# Building a Binder Against a GreA/GreB C-Terminal Domain Protein

The target is a transcription elongation factor GreA/GreB C-terminal domain-containing protein from an unclassified member of the Elusimicrobiota.

Target sequence: MSRAFVKEDTDDAGEPVKRQASGRPNYVTPAGLEALRAKASELTWRRAELVSKQRLDEPRGFDLRQAELDLEYYEAQLKRAILVDNRGLQATDVRFGATVQVREQDGAAREYIIVGEDEADPAAGKLNWGSPLAAALLGASAGARVALQRKGGAVQLEIISVSYPGAQPESGNLP

Starting binder, 65 residues: MKFKKIEDLTEEQKEAVFDIIFEFLPPMNEEEKKEFKKKFLASPKGQEILLKVANQHKNLIKKSQ

This is the structural model for those sequences.
């Protein structure tokens, strides 16, 4: 039973990475829903291509197994997706899909966008709605100060403005 | 002053940048954070993102002196 002979030349024995969804509602923005559809379509084509090259007498290759797991993830996310379309909303409180201008503890103004779990992108300011920063912002209004727990203690952040894509620009001084 | 490569950041600065990144993501336990940092630092794309976040948040990461 022992494997006295060991293959040395290839080690794609790394398991394909299975993505894990959160146990929370899968809220998505309109752009997020389209991105999920595009990703599932891309992976469907990728899997078909890899299947066409798979030899019948060989184990499934790493790339094929990875594509299958990825496709399973995105199809499941699409099936459980809950579209939240707040485009055009004229609200000043932070809800899903809001663009929020925030004065940080260092005095800098930064822009954050509240998005779904598959849309998060720290470099682009896109916050998973379930993150600590999003939790501090959600439900607050423009002008409010909110507390966020960071290393070194709670800090206060000021919400400068709240807007939604496609909202009419403010025209408060027009007759 | 711009960070151009990972070596421009001290270990303390890298930790501060990861703390910022984690504020965009759902809560993780300490083992999950450790694994995330390991994978992120091993990835060229992860390094690129880390540098972008560092440069966007220079005032929030403490300088080593």
């Amino acid at each position: 039973m022992s494997r006295a002979f060991v293959k040395e030349d290839t080690d794609d024995a790394g398991e394909p990475v299975k993505r894990q969804a959160s146990g929370r509602p899968n809220y998505v923005t309109p752009a997020g829903l389209e991105a999920l559809r595009a990703k599932a379509s891309e992976l469907t084509w990728r899997r078909a291509e890899l299947v066409s090259k798979q030899r019948l007498d060989e184990p499934r290759g790493f790339d094929l197994r990875q594509a299958e797991l990825d496709l399973e993830y995105y199809e499941a996310q699409l099936k459980r997706a809950i579209l939240v379309d707040n485009r055009g909303l004229q609200a000043t409180d932070v809800r899903f899909g809001a663009t929020v201008q925030v004065r940080e503890q260092d005095g800098a103004a930064r822009e954050y966008i509240i998005v779904g779990e598959d849309e998060a992108d720290p470099a682009a300011g896109k916050l998973n709605w379930g993150s600590p920063l999003a939790a501090a912002l959600l439900g607050a209004s423009a002008g409010a100060r909110v507390a966020l727990q960071r290393k070194g203690g709670a800090v206060q952040l000021e919400i400068i403005s709240v807007s939604y894509p496609g909202a009419q620009p403010e025209s408060g001084n027009l007759p | 002053m711009k960070f151009k490569k990972i070596e421009d950041l001290t270990e303390e600065q890298k930790e501060a940048v990861f703390d910022i990144i984690f504020e965009f993501l759902p809560p993780m336990n300490e083992e999950e954070k450790k694994e995330f940092k390991k994978k992120f630092l091993a990835s060229p794309k992860g390094q690129e993102i880390l540098l972008k976040v560092a440069n966007q948040h220079k005032n929030l990461i403490k300088k080593s002196q």

The structures and binding effects described here are all computed, not measured, so experiments could tell a different story.

## Around target residues Ala120 to Ala123

What happens with alanine in place of Leu25, in the loop after the binder's helix 1? This mutant is expected to be a much weaker binder, so the starting design stays as the reference. Leu25 only grazes the target's Ala120, Asn128, Ser131 and Pro132. Alanine is smaller and probably covers even less of that surface, though the model settles on no reliable placement to confirm it.

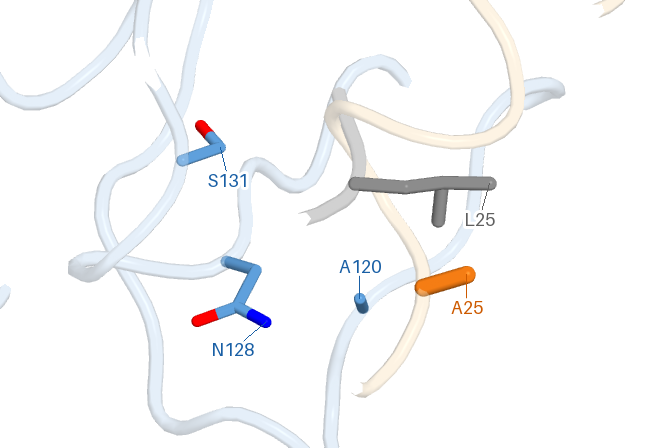
Close-up of alanine in place of Leu25, with the old side chain gray, the new one orange and target residues Ala120, Asn128 and Ser131 blue. These views use one predicted model apiece and draw its polar contacts as dashes; the text goes by what most predictions agree on, which may be fewer bonds.

What if phenylalanine in place of Val53, on helix 3, is combined with isoleucine in place of Leu60, on helix 4? The pair is predicted to be strongly deleterious, and the reference is unchanged. Val53 rests against the target's Pro122 and Ala123, while Leu60 lies on Gln105 and Asp106. Phenylalanine may be too bulky beside Pro122 and Ala123, but the two substitutions are not separated, and the mutant's own contacts remain uncertain.

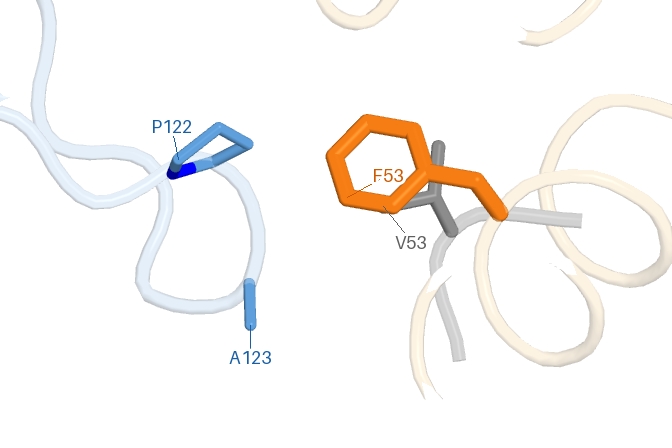
Close-up of phenylalanine in place of Val53, with target residues Pro122 and Ala123.

## Facing target residue Arg150

Can serine in place of Glu23, on helix 1, do the same job? It is predicted to impair binding severely, and the reference stands. In the reference, the side chain of Glu23 forms a salt bridge with the target's Arg150, and its backbone hydrogen-bonds to Ser131. Serine is polar but uncharged, so the likely loss is the charge pairing.

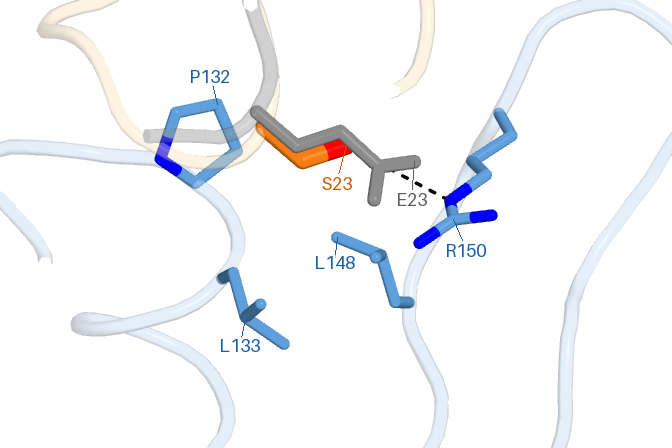
Close-up of serine in place of Glu23, with target residues Pro132, Leu133, Leu148 and Arg150.

Does valine in place of Glu23 fare differently? This mutant, too, is expected to be a much weaker binder, and it is not carried forward. A greasy side chain offers Arg150 no negative charge, which is probably the problem. No dependable new contacts can be read from the model.

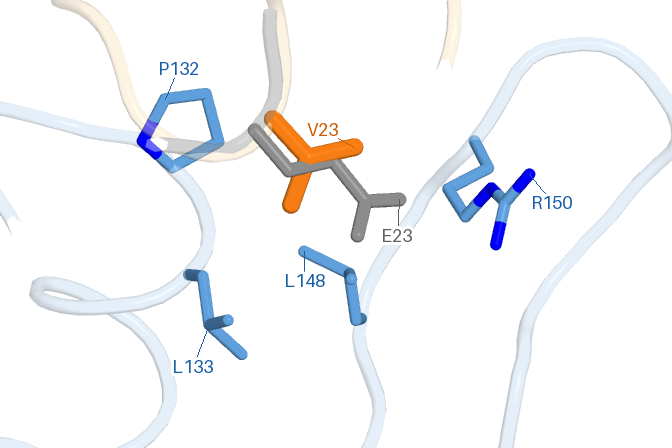
Close-up of valine in place of Glu23, with target residues Pro132, Leu133, Leu148 and Arg150.

One position along, what do tryptophan in place of Phe24 and phenylalanine in place of Leu60 do together? Binding is predicted to suffer greatly, leaving the reference as it was. Phe24 nestles among the target's Tyr112, Pro122, Gly125 and Leu127, and its backbone pairs with that of Asn128. Tryptophan is larger and may not fit there, but the change at Leu60 could also contribute.

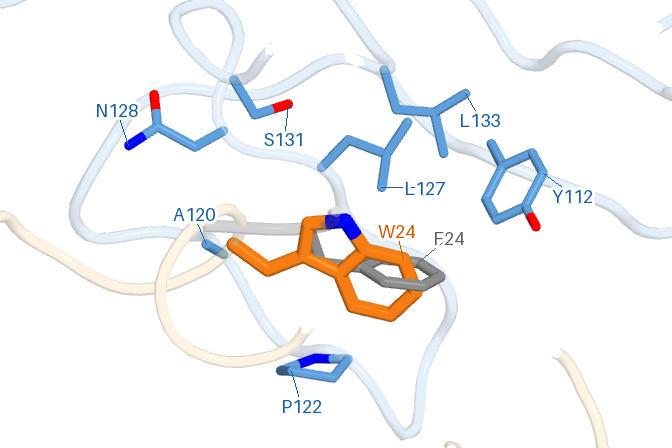
Close-up of tryptophan in place of Phe24, with target residues Tyr112, Ala120, Pro122, Leu127, Asn128, Ser131 and Leu133.

Would a large aromatic, tryptophan in place of Glu23, make up for the missing charge? Apparently not: the substitution is predicted to be strongly deleterious, and the reference holds. Tryptophan brings far more surface than glutamate but cannot form the salt bridge with Arg150. The model gives no trustworthy view of where it goes instead.

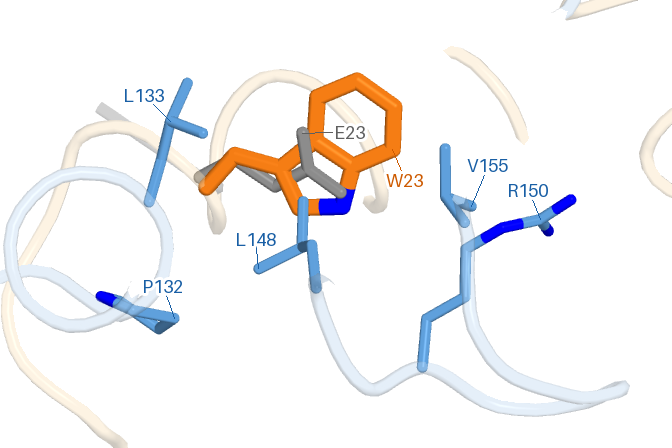
Close-up of tryptophan in place of Glu23, with target residues Pro132, Leu133, Leu148, Arg150 and Val155.

How does the binder respond to alanine in place of Glu23 together with tyrosine in place of Leu60? This double mutant is expected to bind much more weakly, so nothing changes in the reference. Alanine removes the charged group that meets Arg150, a plausible cause. Tyrosine at position 60, near Gln105 and Asp106, may matter as well.

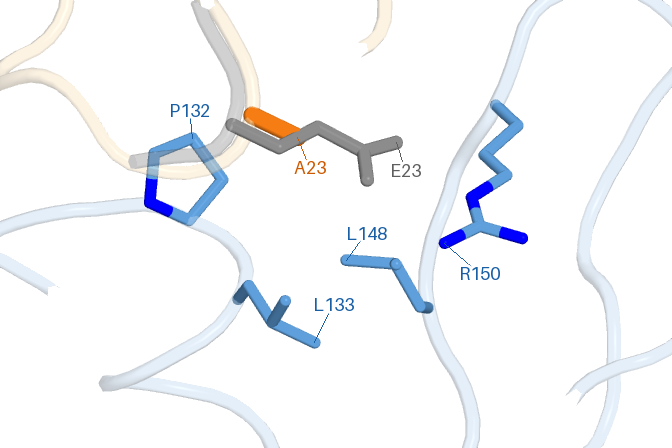
Close-up of alanine in place of Glu23, the mutant laid onto the earlier design's pose, with target residues Pro132, Leu133, Leu148 and Arg150.

Is asparagine in place of Glu23 a gentler swap? It is still predicted to be deleterious, though less drastically than the other replacements so far at this position, and the reference remains. Asparagine is polar but neutral, so it cannot replace the salt bridge to Arg150. Its actual contacts are unresolved.

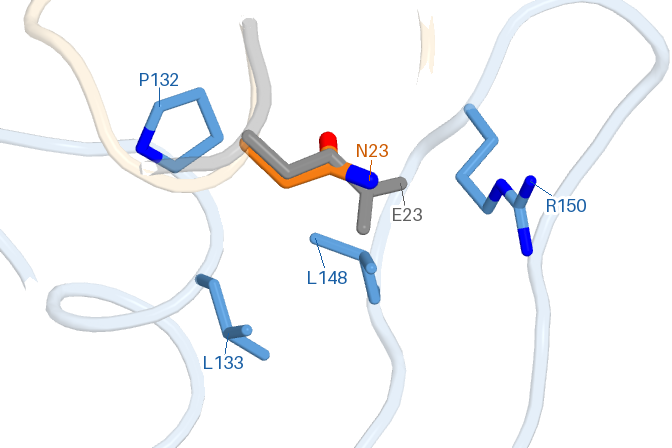
Close-up of asparagine in place of Glu23, with target residues Pro132, Leu133, Leu148 and Arg150.

What about phenylalanine in place of Asp19, on helix 1, with glutamate in place of Leu60? Together they are predicted to impair binding badly, and the reference is kept. Asp19 forms a salt bridge with the target's Lys151, which phenylalanine cannot do. Glutamate would also sit near the target's Asp106, where like charges may repel. Either substitution could be at fault.

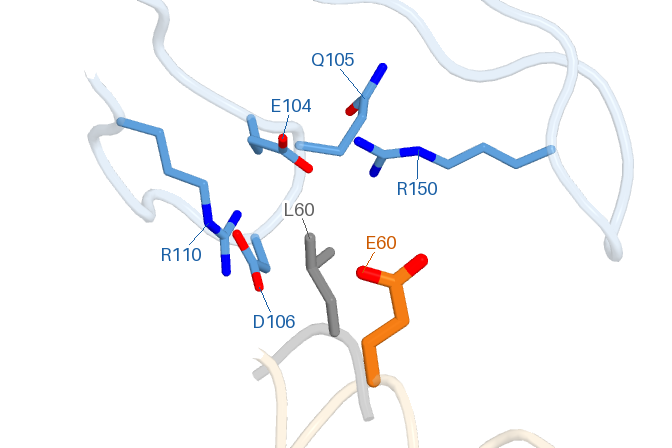
Close-up of glutamate in place of Leu60, with target residues Glu104, Gln105, Asp106, Arg110 and Arg150.

Glutamine is close in size to glutamate, so what follows from glutamine in place of Glu23 plus leucine in place of Gln56, on helix 3? The mutant is expected to be a far weaker binder and is set aside. Glutamine lacks the charge that suits Arg150. Leucine, for its part, cannot make the hydrogen bond that Gln56's side chain makes to the backbone of Ala123. The two losses cannot be told apart here.

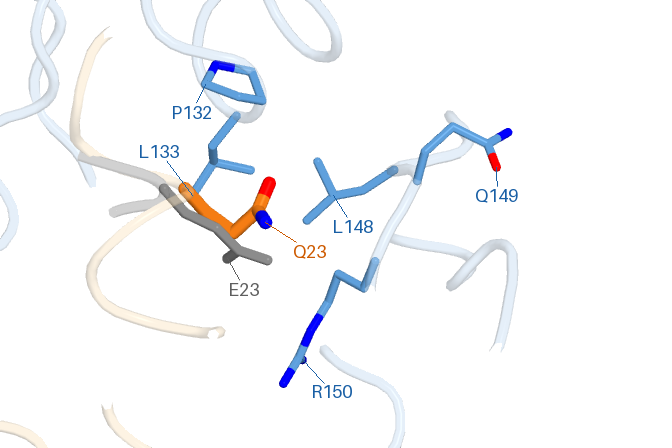
Close-up of glutamine in place of Glu23, with target residues Pro132, Leu133, Leu148, Gln149 and Arg150.

## Near target residue Asn128, and along helices 3 and 4

What does asparagine in place of Pro26, in the loop after helix 1, do? It is predicted to improve binding greatly, and this mutant becomes the new reference. Pro26 merely rests on the target's Asn128. Asn26 is modelled hydrogen-bonding to Arg24, Glu117 and Asn128, a likely benefit of putting a polar side chain among polar neighbors.

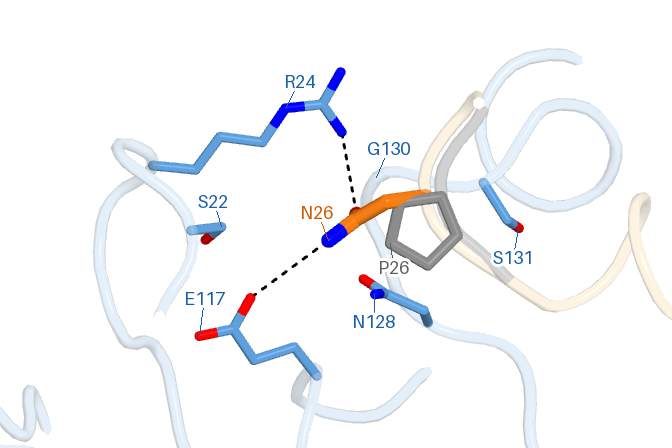
Close-up of asparagine in place of Pro26, with target residues Ser22, Arg24, Glu117, Asn128, Gly130 and Ser131.

With Asn26 in place, how do leucine in place of Gln56 and glutamate in place of Leu60 behave as a pair? They are predicted to be deleterious, and the Asn26 design stays the reference. The binder shifts to a different placement, where Leu56 lies against the target's Lys53, Gln54 and Arg55 rather than bonding to Arg110 and Ala123. Losing Gln56's polar side chain may favor that shift, but Glu60 is a second suspect.

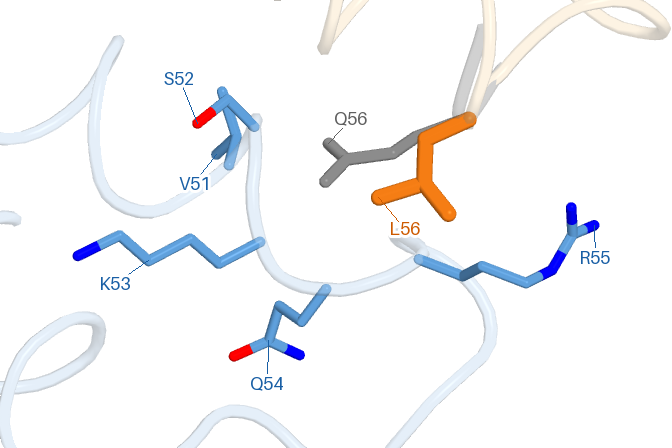
Close-up of leucine in place of Gln56, the old binder laid onto the new pose, with target residues Val51, Ser52, Lys53, Gln54 and Arg55.

Does leucine in place of Lys58, on helix 4, matter if that residue has no steady contact with the target? The mutant is expected to be a weaker binder, so the reference is retained. The predicted placement changes, yet position 58 lacks a steady contact before and after. The contacts do not explain the result.

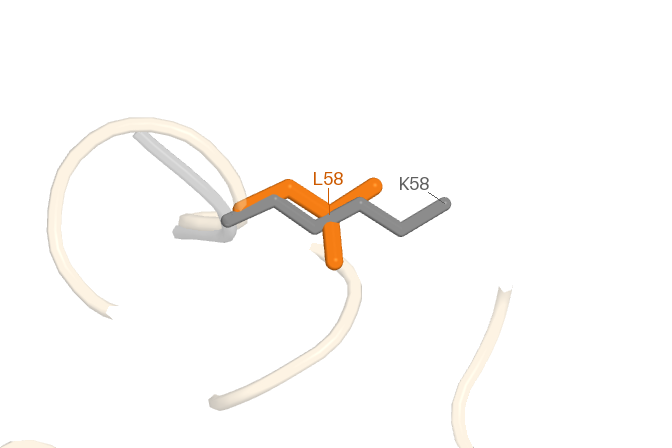
Close-up of leucine in place of Lys58, the old binder laid onto the new pose, with no target residue close enough to be drawn.

## From helix 1 to helix 3

What if tryptophan in place of Glu23 is joined by leucine in place of Asn26? Binding is predicted to be far weaker, and the reference does not move. Here the new contacts are visible: Trp23 keeps its backbone hydrogen bonds to Ser131 and Leu133 and lies against Leu133, Leu148, Arg150 and Val155. Leu26 touches Arg24, Asn128 and Gly130 without hydrogen bonds. Added greasy contact seems not to repay the lost polar ones, though the blame cannot be divided.

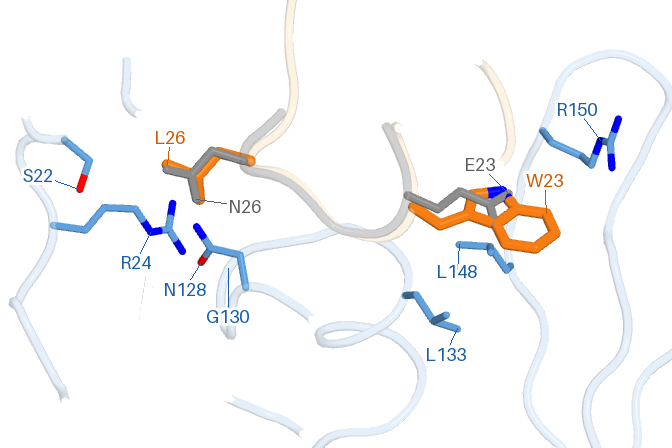
Close-up of tryptophan in place of Glu23 and leucine in place of Asn26, with target residues Ser22, Arg24, Asn128, Gly130, Leu133, Leu148 and Arg150.

And leucine in place of Phe22, on helix 1? This one is predicted to be beneficial, and the mutant becomes the reference. Both side chains only brush the target's Pro132, so the contacts offer no explanation for the gain.

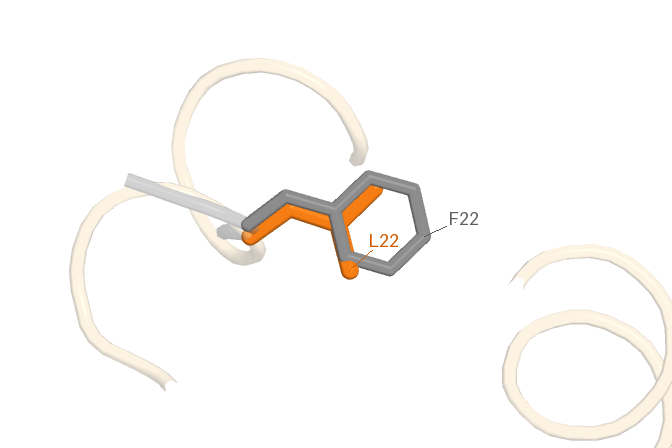
Close-up of leucine in place of Phe22, with no target residue close enough to be drawn.

Can methionine in place of Gln56 serve on helix 3? It is predicted to be strongly deleterious, and the Leu22 design remains the reference. The backbone bond to Arg110 survives, and Met56 rests on Ala123, but the side-chain hydrogen bond to Ala123's backbone is gone. Nearby, Val53 loses its packing on Ala123. Methionine's nonpolar side chain is a poor stand-in for glutamine's hydrogen-bonding group, which probably accounts for the drop.

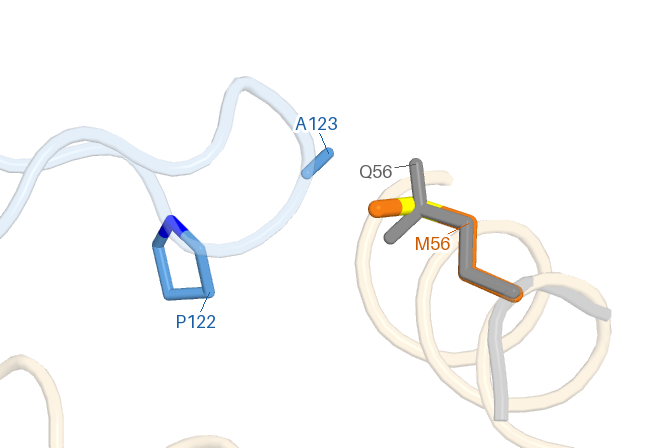
Close-up of methionine in place of Gln56, with target residues Pro122 and Ala123.

## Around target residue Pro122

What do tyrosine in place of Leu25 and leucine in place of Lys58 achieve together? The pair is predicted to improve binding, and it forms the new reference. Tyr25 lies firmly on Ala120 and Pro122, where Leu25 had only light contacts; Pro27 now meets Pro132, and Ile49 meets Pro122. One backbone bond from Glu23 to Leu133 disappears. The broad aromatic ring is a likely contributor, but Leu58, still without a steady contact, is not ruled out.

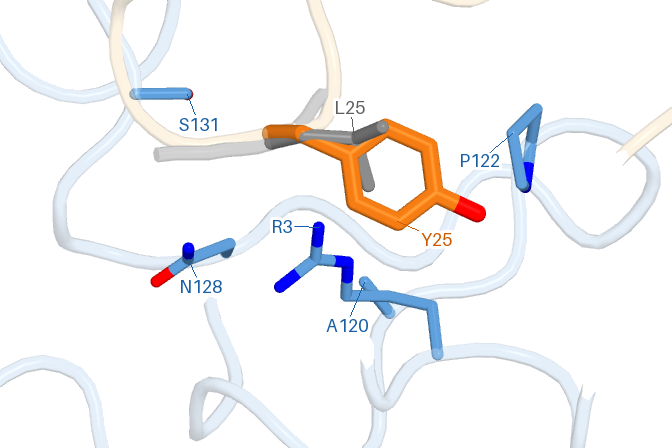
Close-up of tyrosine in place of Leu25, with target residues Arg3, Ala120, Pro122, Asn128 and Ser131.

How does the reference take threonine in place of Phe40, on helix 2, and threonine in place of Val53? This mutant is expected to be a weaker binder, and the reference keeps its place. Thr53 barely reaches Pro122 and Ala123, which Val53 covers well; threonine's polar group probably suits that greasy spot less. Position 40 has no steady contact with the target, but its effect is not isolated.

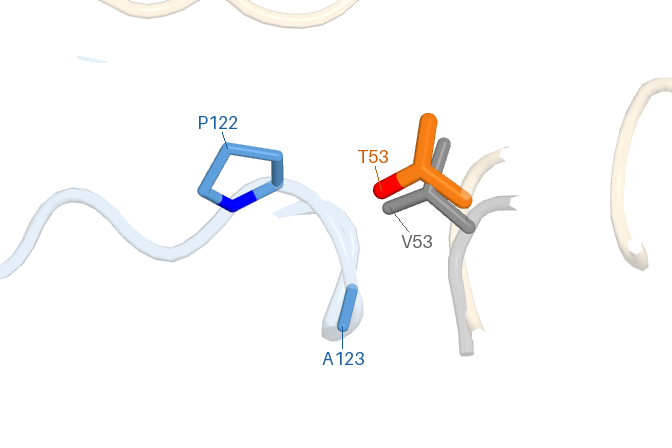
Close-up of threonine in place of Val53, with target residues Pro122 and Ala123.

Finally, can glutamine in place of Tyr25 be paired with isoleucine in place of Lys39, on helix 2? The combination is predicted to be deleterious, so the reference stays. Gln25 makes only light contacts with Pro122, Asn128, Ser131 and Pro132, and His57 loses its hydrogen bond to Arg110. Losing the aromatic ring is a plausible reason, although Ile39, away from the interface, may play a part.

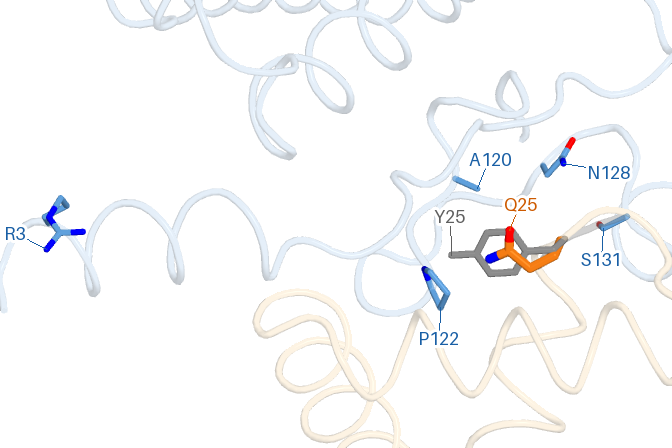
Close-up of glutamine in place of Tyr25, with target residues Arg3, Ala120, Pro122, Asn128 and Ser131.

## The whole interface

The best design overall is the mutant carrying Leu22, Tyr25, Asn26 and Leu58, predicted to bind much more strongly than the starting design.

Final binder: MKFKKIEDLTEEQKEAVFDIILEFYNPMNEEEKKEFKKKFLASPKGQEILLKVANQHLNLIKKSQ

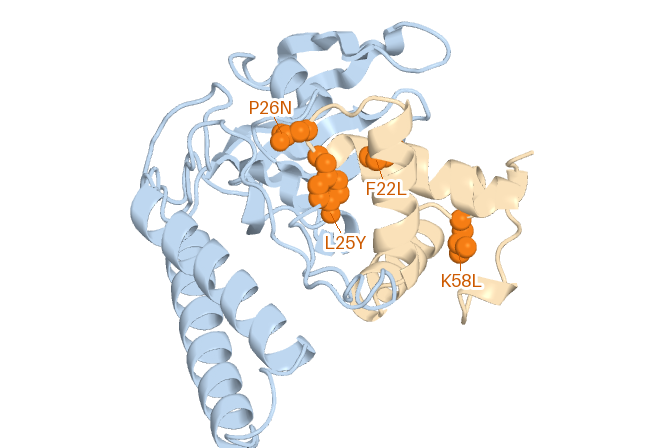
The whole final complex, with the target pale blue, the binder pale orange and the side chains that differ from the start shown as orange spheres.

## What this target wants from a binder

The predictions favor a negative charge at binder position 23, facing the target's Arg150. Every neutral replacement tried there, polar or greasy, is predicted to do worse, including four tested alone. At position 26, they favor asparagine's polar side chain near Asn128 over proline; leucine fails there too, but only alongside a change at position 23.

Around Pro122, the predictions favor nonpolar surface of the right size. Phe24 and Val53 fill this role, and their replacements do worse, though always in pairs. Tyrosine looks best at position 25: alanine alone does badly there, while the evidence for tyrosine over leucine or glutamine comes from paired substitutions. At position 56, glutamine should stay, since its side chain bonds to Ala123's backbone and methionine alone is costly.

Some questions stay open. Leucine at position 22 helps for no visible reason. Leucine at position 58 hurts alone but appears in the best design beside Tyr25. Positions 19 and 60 change only in failing pairs, so neither gets a firm verdict. What to avoid is clearer: giving up the charge facing Arg150, or trading a hydrogen-bonding side chain for a greasy one merely to gain contact.